Student: My target is Protein yippee-like from the 50 kb inversion clade, or possibly one domain of it: MDPPATYRCRNCQTPIAYRDELLSKSYMVVVDPFGIQAKTGQAFLFSDARNIVFGQKQETNLITGVYTIASIFCSNCGEELGWKYLQASEARQKFKEGKFILELSKISKHF

The starting binder is an antibody Fv, numbered sequentially along each chain: VH: EVQLQESGPSLVKPSQTLSLTCSVTGVSITSNVWNWIRKFPGNKFEYMGYIARDGGANYNPSLKSRISFTRDTSKNQFYLKLNSVTTEDTATYYCAIQNMDIWGAGTTVTVSS VL: DVVMTQSPVSLPVSLGDQASISCRSSQSLVDLAGRNKLHWFLQKPGQSPKLLIYKASNRFSGVPDRFSGSGSGTDFTFKISRVEAEDLGVYFCFQDYEYPKTFGGGTKLEIK

In silico complex, binder last:
Amino acid sequence: MDPPATYRCRNCQTPIAYRDELLSKSYMVVVDPFGIQAKTGQAFLFSDARNIVFGQKQETNLITGVYTIASIFCSNCGEELGWKYLQASEARQKFKEGKFILELSKISKHF
Amino acid sequence: EVQLQESGPSLVKPSQTLSLTCSVTGVSITSNVWNWIRKFPGNKFEYMGYIARDGGANYNPSLKSRISFTRDTSKNQFYLKLNSVTTEDTATYYCAIQNMDIWGAGTTVTVSS
Amino acid sequence: DVVMTQSPVSLPVSLGDQASISCRSSQSLVDLAGRNKLHWFLQKPGQSPKLLIYKASNRFSGVPDRFSGSGSGTDFTFKISRVEAEDLGVYFCFQDYEYPKTFGGGTKLEIK
Repeated sequence: MDPPATYRCRNCQTPIAYRDELLSKSYMVVVDPFGIQAKTGQAFLFSDARNIVFGQKQETNLITGVYTIASIFCSNCGEELGWKYLQASEARQKFKEGKFILELSKISKHF
Repeated sequence: EVQLQESGPSLVKPSQTLSLTCSVTGVSITSNVWNWIRKFPGNKFEYMGYIARDGGANYNPSLKSRISFTRDTSKNQFYLKLNSVTTEDTATYYCAIQNMDIWGAGTTVTVSS
Repeated sequence: DVVMTQSPVSLPVSLGDQASISCRSSQSLVDLAGRNKLHWFLQKPGQSPKLLIYKASNRFSGVPDRFSGSGSGTDFTFKISRVEAEDLGVYFCFQDYEYPKTFGGGTKLEIK
């Protein structure tokens, strides 16, 4: 039996998400409210994640609208990995609700 | 109430191995991530690395050839070993919980002949 | 490694003065959600460090409101609106965005 293809915490190699849970590799990132700092392709959207701990809910303005998010942290080493979308204000963004962003700089492929 | 306390020798000779213990009360060491930090004379801090919930360690690259972390879950303690010390390793050594909002009191180690 | 540069190294004040401390990082500390992974600690003589400000501008629990933090990206400022005797010690900025985590060189707040 082959080991499952996973994305893992870059710091401690704890498995966070499976390859087949990847929904999107392209993501535009939040800029500060007084400037423009767009980042694309630096985060992956996943349908599920495990071995994580949630932070407090926060409302945040991303380039695609207002969201309620919760930070996600590696349950093993505590590294902040990204966030879970809890609520999206824009109708066209509702498909993100319940989904997970993992920052590319915080994960590594294990496949 | 979570408390951390460092212990170990106050004097170590050059080329020897420094061994320090962090004793934890108020929480199990397997439920958190644990850090080692040191402060040199002159108020210069260096983050040394951490031991994760699964017992795996991650080290500051500047130290990784000389340093190791271990733990004893039955004693609720975790340990630092630093090999081949020199006078430049003279510092106050601290352990701290994951978010570094709770630190031990620190233990001063002098490396001298 | 991310280099954290604090200024001034020493800050003599009179009680009741405002105090301002600068911290610069060699690279941006803002994450993809716009959060600044920059924190401020105080170490009083004979004590271990105490967290004062996290994520650039948030006061830690129990920290008086005369302490504040601001800044984003690479430039950060810590301020005390009215210095009290209990505020004396060495202030450190600290980043946990990139590994290894790194500290600034410290700013000693002391009475003139």

Where do they meet?

Tutor: The heavy chain, mainly CDR-H2, sits on the target's Ser75–Cys77 loop and reaches its Asn11. Light-chain CDR-L1 lies across target strands bearing Trp83 and Glu103 and forms salt bridges to target Glu80, while CDR-L3 touches target Lys106. All the structures and binding effects we discuss are computed, not measured.

Student: The start is our first incumbent, meaning the best design so far. How does heavy-chain A52G+Q98M affect the favourability of binding?

Tutor: It is predicted to fall sharply. Heavy-chain Ala52 rests on target Asn76 and Cys77, while heavy-chain Gln98 only grazes target Gly78. The variant cannot be placed reliably. Glycine removes a methyl group and loosens the backbone, which may matter, but the two changes cannot be separated.

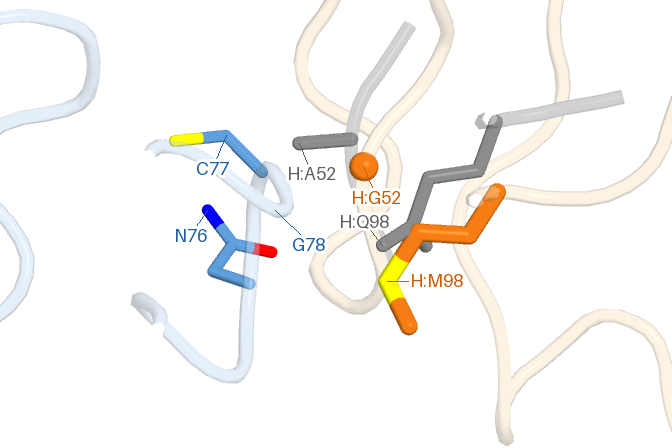
Heavy-chain A52G+Q98M near target Asn76, Cys77 and Gly78, with old side chains gray, new ones orange and target residues blue. Here and below, any dashes link polar atoms that lie close in one sampled model; a bond that most other predictions lack is treated as absent in the text.

Student: Does heavy-chain R53H+N58H with light-chain K37G make it stick better?

Tutor: No, predicted binding is much worse. Heavy-chain Arg53 hydrogen-bonds to target Ser75 and Asn76, heavy-chain Asn58 to the backbone of target Asn11, and light-chain Lys37 pairs with target Glu80. No dependable pose emerges, but histidine lacks arginine's reach and glycine cannot form a salt bridge.

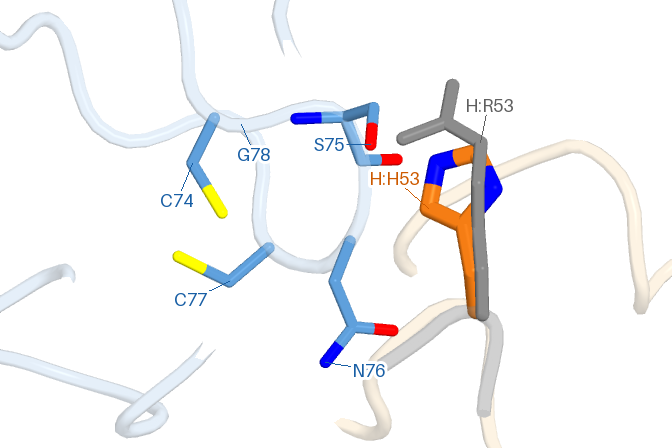
Heavy-chain R53H beside target residues Cys74 to Gly78.

Student: Is heavy-chain Y50W+A52G+D54Y worse than the incumbent?

Tutor: Yes, far worse in the prediction. Heavy-chain Tyr50 and Ala52 pack against target Cys77, and heavy-chain Asp54 hydrogen-bonds to target Asn76. Adding bulk on both sides of a new glycine may spoil the fit around that loop, though the variant's position is too uncertain to tell.

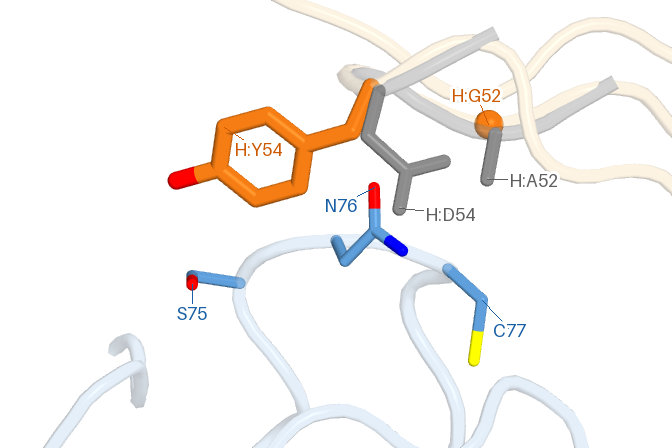
Heavy-chain D54Y and A52G, laid onto the incumbent's pose, near target Ser75, Asn76 and Cys77.

Student: Is heavy-chain D54N with light-chain R35Q a better binder?

Tutor: No, it is predicted to be much poorer, with no clear pose. Asparagine keeps the size of heavy-chain Asp54 beside target Asn76. Light-chain Arg35, however, hydrogen-bonds to target Ser71 and pairs with Glu80, so I suspect the shorter, neutral glutamine more.

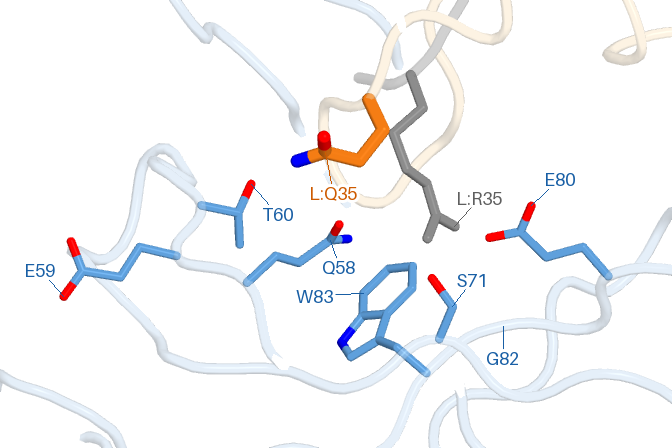
Light-chain R35Q near target Gln58, Ser71, Glu80 and Trp83.

Student: What do heavy-chain R53Y+D54F and light-chain A33D do to binding?

Tutor: Its computed favourability drops steeply, and the placement is unresolved. Rings replace the polar heavy-chain pair that holds target Ser75 and Asn76. Light-chain Ala33, which lies against target Trp83, becomes a carboxylate, plausibly unwelcome beside an aromatic surface and near acidic residues.

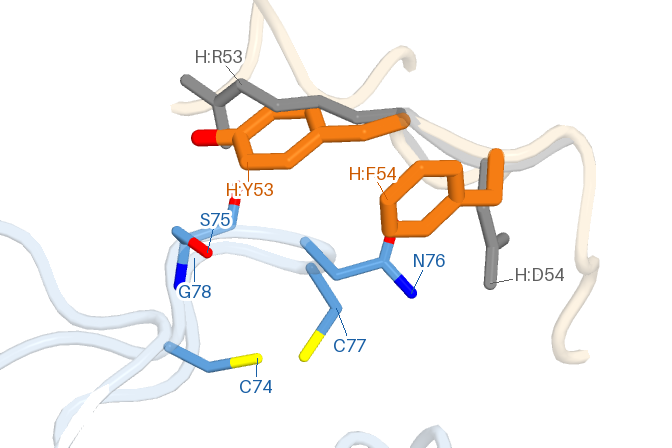
Heavy-chain R53Y+D54F, laid onto the incumbent's pose, beside target residues Cys74 to Gly78.

Student: Does heavy-chain D54N+N58Y improve binding?

Tutor: No, it is predicted to weaken, though less severely than in the earlier steps. The original side chains hydrogen-bond to target Asn76 and Asn11, respectively. Tyrosine may be too long to replace the Asn11 contact, but without a trustworthy pose that remains a guess.

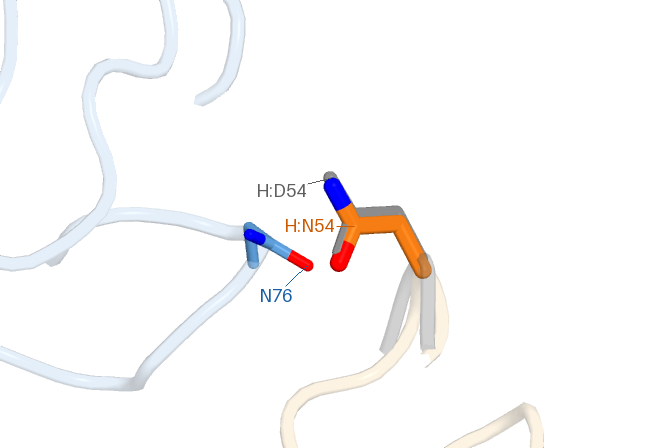
Heavy-chain D54N beside target Asn76.

Student: Does heavy-chain Y50K with light-chain L32Y+A33K bind less well than the incumbent?

Tutor: Yes, the predicted loss is large. Heavy-chain Tyr50 covers target Cys77, light-chain Leu32 packs against target Val29, Trp83 and Glu103, and light-chain Ala33 also meets Trp83. The variant has no settled position. Putting lysines at packing sites could incur a cost for burying charge.

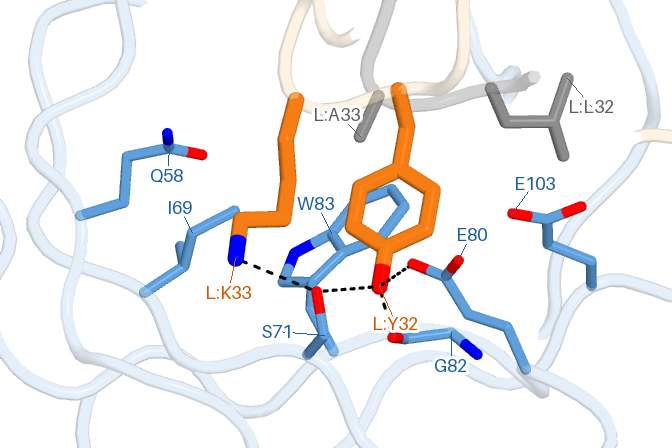
Light-chain L32Y+A33K near target Ile69, Glu80, Trp83 and Glu103.

Student: Is heavy-chain Y50F with light-chain L32Y the better binder?

Tutor: No, it is modelled as poorer, though the loss is smaller than in the last step. Phenylalanine only removes a hydroxyl from the ring on target Cys77, whereas tyrosine puts a long, rigid group where leucine meets target Trp83. That seems the likelier problem, but the pose is again uncertain.

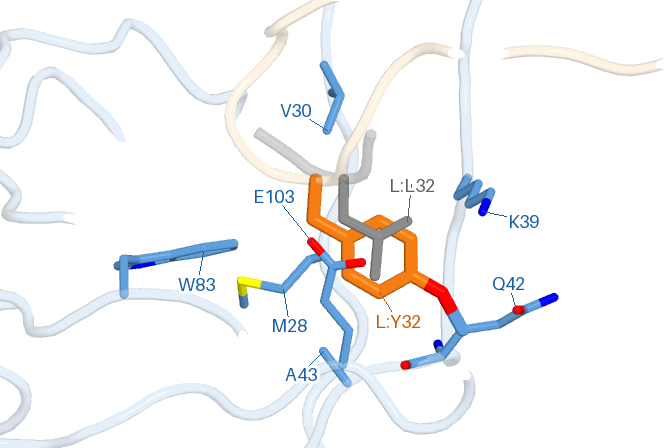
Light-chain L32Y near target Met28, Val30, Trp83 and Glu103.

Student: How is binding affected by light-chain D31V+A33F+G34M?

Tutor: It becomes far less favourable in the prediction, with no credible pose. Light-chain Asp31 sits near the like charges of target Glu80 and Glu103, so neutralising it looks reasonable. But light-chain Ala33 by target Trp83 and Gly34, which brushes target Val30, both grow considerably, perhaps crowding the loop.

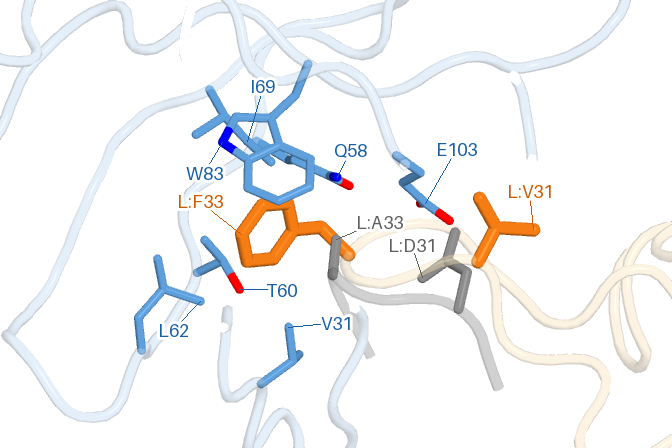
Light-chain A33F and D31V near target Ile69, Trp83 and Glu103.

Student: Does light-chain A33V+R35Y+K37R tighten binding?

Tutor: No, it is expected to be much weaker. Light-chain Arg35 and Lys37 both pair with target Glu80. Arginine at 37 keeps the charge, but tyrosine at 35 gives it up, and valine adds a branch beside target Trp83. With the placement in doubt, I cannot apportion the loss.

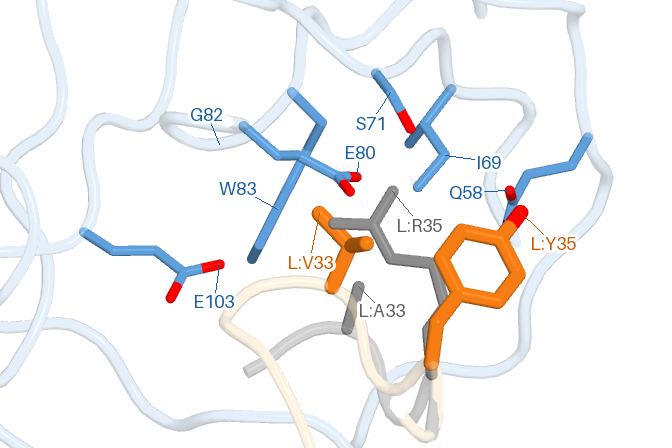
Light-chain A33V+R35Y, laid onto the incumbent's pose, near target Ser71, Glu80 and Trp83.

Student: Is heavy-chain D54N with light-chain V30L+D96N worse than the incumbent?

Tutor: No, it is predicted to be better and becomes the incumbent. Light-chain Leu30 packs on target Lys39, which valine hardly reached, and light-chain Leu32 gains a backbone hydrogen bond to target Glu103. Heavy-chain Asn54 loses the side-chain hydrogen bond to target Asn76 but keeps its backbone bond and packing. Light-chain position 96 has no lasting contact either way.

Leucine's reach may help, as may shedding negative charge against an acidic site, but neither is isolated. D54N's presence here hints that its partners caused the earlier losses.

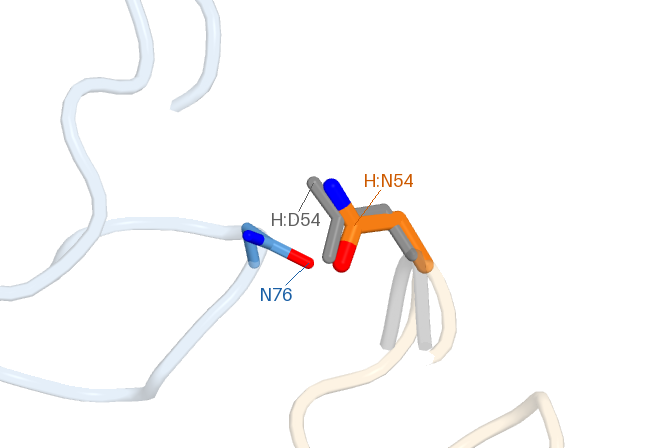
Heavy-chain D54N beside target Asn76.

Student: Does heavy-chain N54R with light-chain L32R+K37N make a better binder than that?

Tutor: No, a far poorer one by prediction, and it finds no convincing pose. Heavy-chain Asn54 fits against target Asn76, and light-chain Leu32 nestles among target Val29, Lys39, Gly41, Trp83 and Glu103. Arginine may suit neither space, and asparagine at light-chain 37 forfeits the salt bridge to target Glu80.

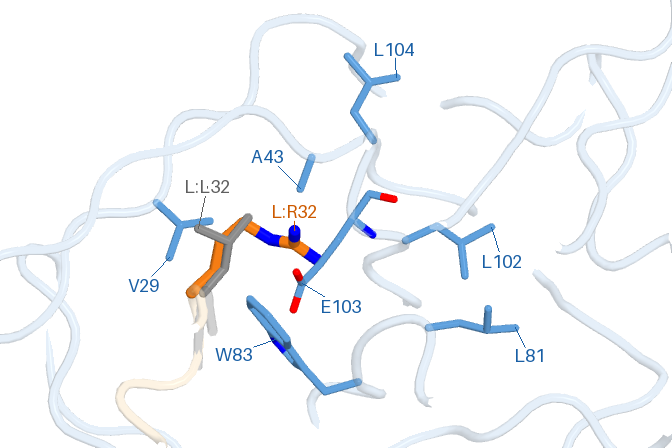
Light-chain L32R, laid onto the incumbent's pose, near target Val29, Trp83 and Glu103.

Student: How does light-chain D31T+E98D+Y99N affect the favourability of binding?

Tutor: It is predicted to rise, so this becomes the incumbent. Light-chain Thr31 only skims the target, but removes the negative charge near target Glu80 and Glu103. Light-chain Asp98 pairs with target Arg10, where glutamate had no steady partner. Light-chain Asn99 hydrogen-bonds to target Asn11 and Glu79, whereas tyrosine only grazed Asn11.

Elsewhere, light-chain Lys101 gains a salt bridge to target Glu79, light-chain Ala33 a backbone bond to target Gln58, and light-chain Leu32 packing on target Val30. Heavy-chain Arg53 loses packing on target Ser75, and light-chain Tyr97 loses its bond to target Glu103 and packing on Lys106. Better matching of charges and polar groups probably outweighs those losses.

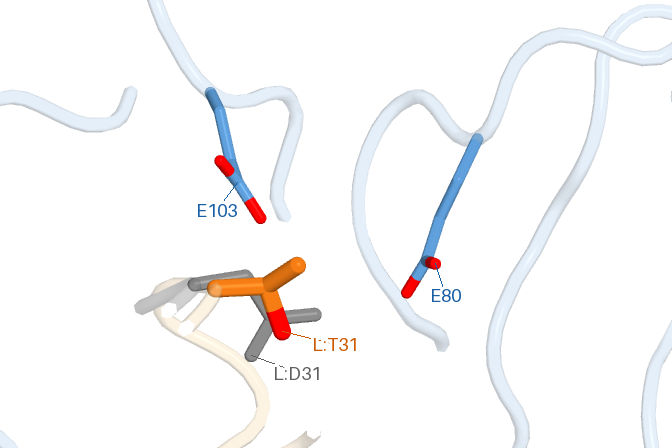
Light-chain D31T near target Glu80 and Glu103.

Student: Does heavy-chain N58D with light-chain L30Y+G34H stick better?

Tutor: No, computed binding is far worse, and the arrangement is unclear. Light-chain Leu30 now packs on target Ala38 and Lys39, with light-chain Gly34 just touching target Val30, and rings may overfill both places. Heavy-chain Asn58 now scarcely meets target Asn11, so its contacts say little about aspartate.

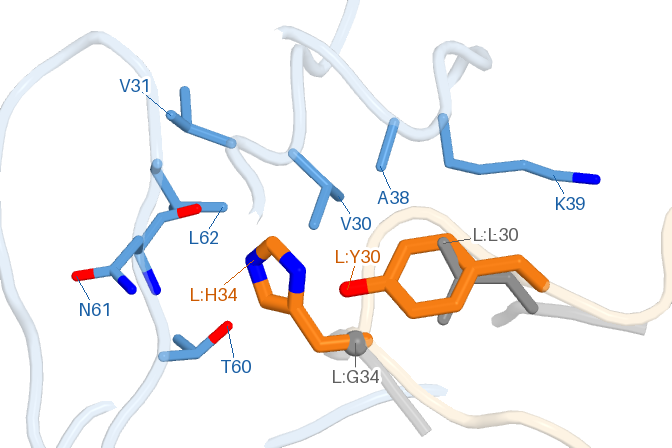
Light-chain L30Y+G34H, laid onto the incumbent's pose, near target Val30, Ala38 and Lys39.

Student: Is heavy-chain Y50F+N54Y with light-chain L32I a weaker binder?

Tutor: Yes, it is predicted to be much weaker, and the pose shifts. Heavy-chain Phe50 still covers target Cys77, and heavy-chain Tyr54 keeps the Asn76 contacts while adding a hydrogen bond to target Ser75. Light-chain Ile32 touches target Lys39, Trp83 and Glu103, but loses leucine's packing on Met28, Val30, Thr40 and Gly41.

Light-chain Lys37 gains packing on target Glu80, yet the links to target Gln58 and Glu79 disappear. Isoleucine branches closer to the backbone, which may seat the loop differently.

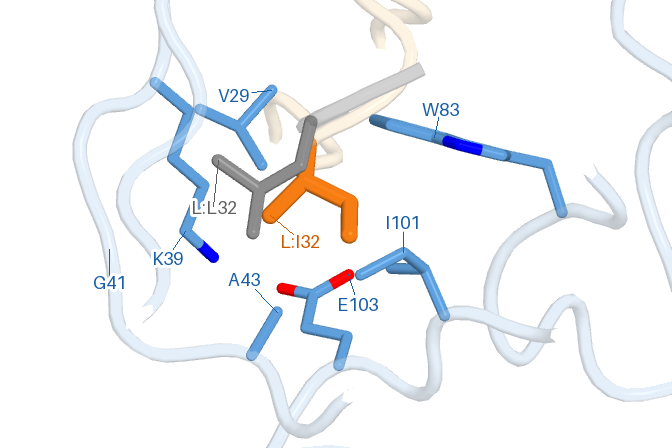
Light-chain L32I near target Lys39, Gly41, Trp83 and Glu103.

Student: Is heavy-chain N32R+N58H a better binder than the incumbent?

Tutor: Yes, it is predicted to be better and takes over as incumbent. Heavy-chain His58 packs on target Cys12, where asparagine only brushed Asn11, although light-chain Leu32 loses touch with target Val30. Heavy-chain position 32 has no steady contact before or after, so contacts cannot explain any contribution from arginine. The compact histidine ring may fit where tyrosine did not. N58H also appeared in a losing step, which suggests that the accompanying changes matter.

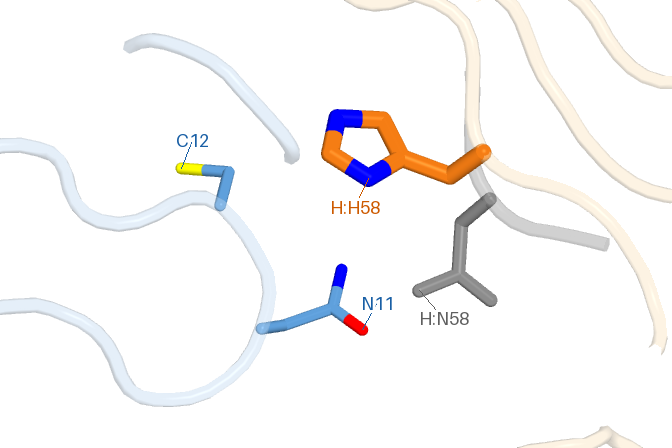
Heavy-chain N58H near target Asn11 and Cys12.

Student: What happens to binding with light-chain L30F+L32I+R35Q?

Tutor: Its predicted favourability falls a long way, leaving no well-defined pose. Light-chain Leu30 lies on target Ala38 and Lys39, light-chain Leu32 packs between target Met28, Trp83 and their neighbours, and light-chain Arg35 engages target Gln58, Ser71 and Glu80. Reshaping both leucines while removing a salt bridge plausibly unseats CDR-L1.

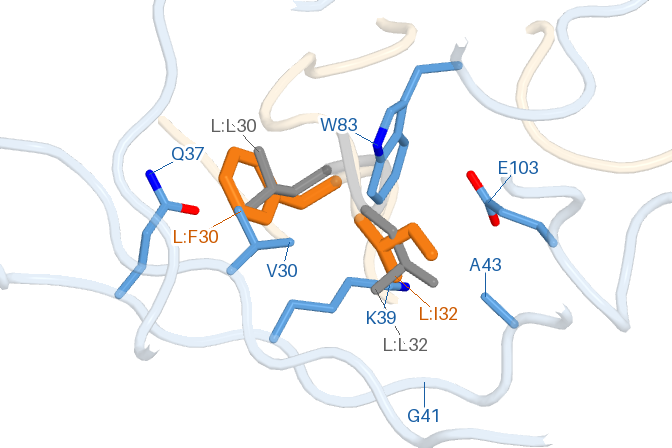
Light-chain L32I and L30F near target Val30, Lys39, Trp83 and Glu103.

Student: Does heavy-chain Y50F+A52L with light-chain A33L improve binding?

Tutor: No, it is predicted to be far worse, with no reliable placement. Heavy-chain Tyr50 and Ala52 sit against target Cys77. Light-chain Ala33 packs on target Trp83 while its backbone bonds to target Gln58 and Thr60. Both alanines may permit a close approach that leucine blocks.

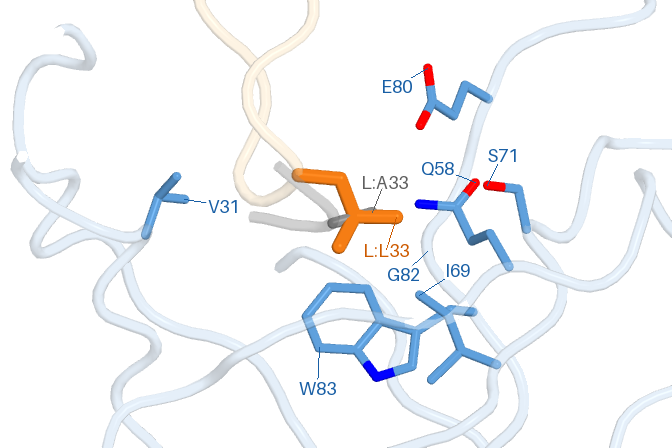
Light-chain A33L near target Gln58, Ile69 and Trp83.

Student: Which design is best overall?

Tutor: The one carrying heavy-chain N32R+D54N+N58H and light-chain V30L+D31T+D96N+E98D+Y99N. It is predicted to bind far better than the start, with moderate confidence in its interface: VH: EVQLQESGPSLVKPSQTLSLTCSVTGVSITSRVWNWIRKFPGNKFEYMGYIARNGGAHYNPSLKSRISFTRDTSKNQFYLKLNSVTTEDTATYYCAIQNMDIWGAGTTVTVSS VL: DVVMTQSPVSLPVSLGDQASISCRSSQSLLTLAGRNKLHWFLQKPGQSPKLLIYKASNRFSGVPDRFSGSGSGTDFTFKISRVEAEDLGVYFCFQNYDNPKTFGGGTKLEIK

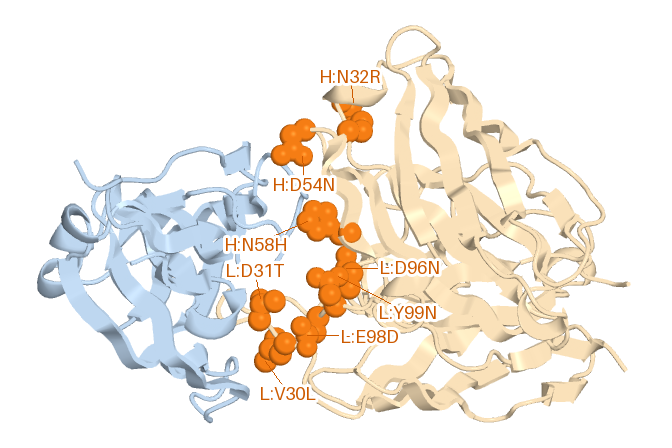
The final complex, with the target pale blue, the binder pale orange and side chains that differ from the start as orange spheres.

Student: So what does this target want from a binder?

Tutor: Every step combines changes, so the lessons for single positions are inferences. In the heavy chain, the predictions favour Val33, Tyr50 and a small Ala52 around target Cys77, Arg53 and a compact, polar Asn54 along target Ser75 and Asn76, and His58 against target Cys12.

In the light chain, they favour Leu30 on target Ala38 and Lys39, and Leu32 and a small Ala33 against target Trp83. The acidic patch suits a neutral light-chain residue 31, with light-chain Arg35 and Lys37 facing target Glu80, and light-chain Asn99 and Lys101 facing target Glu79. Light-chain Tyr97 holds target Lys106 through its backbone.

They disfavour designs that remove the positive charges facing target Glu80, replace light-chain Leu32 even with isoleucine, substitute either contact alanine, or put large rings at heavy-chain 54 or light-chain 30 and 34.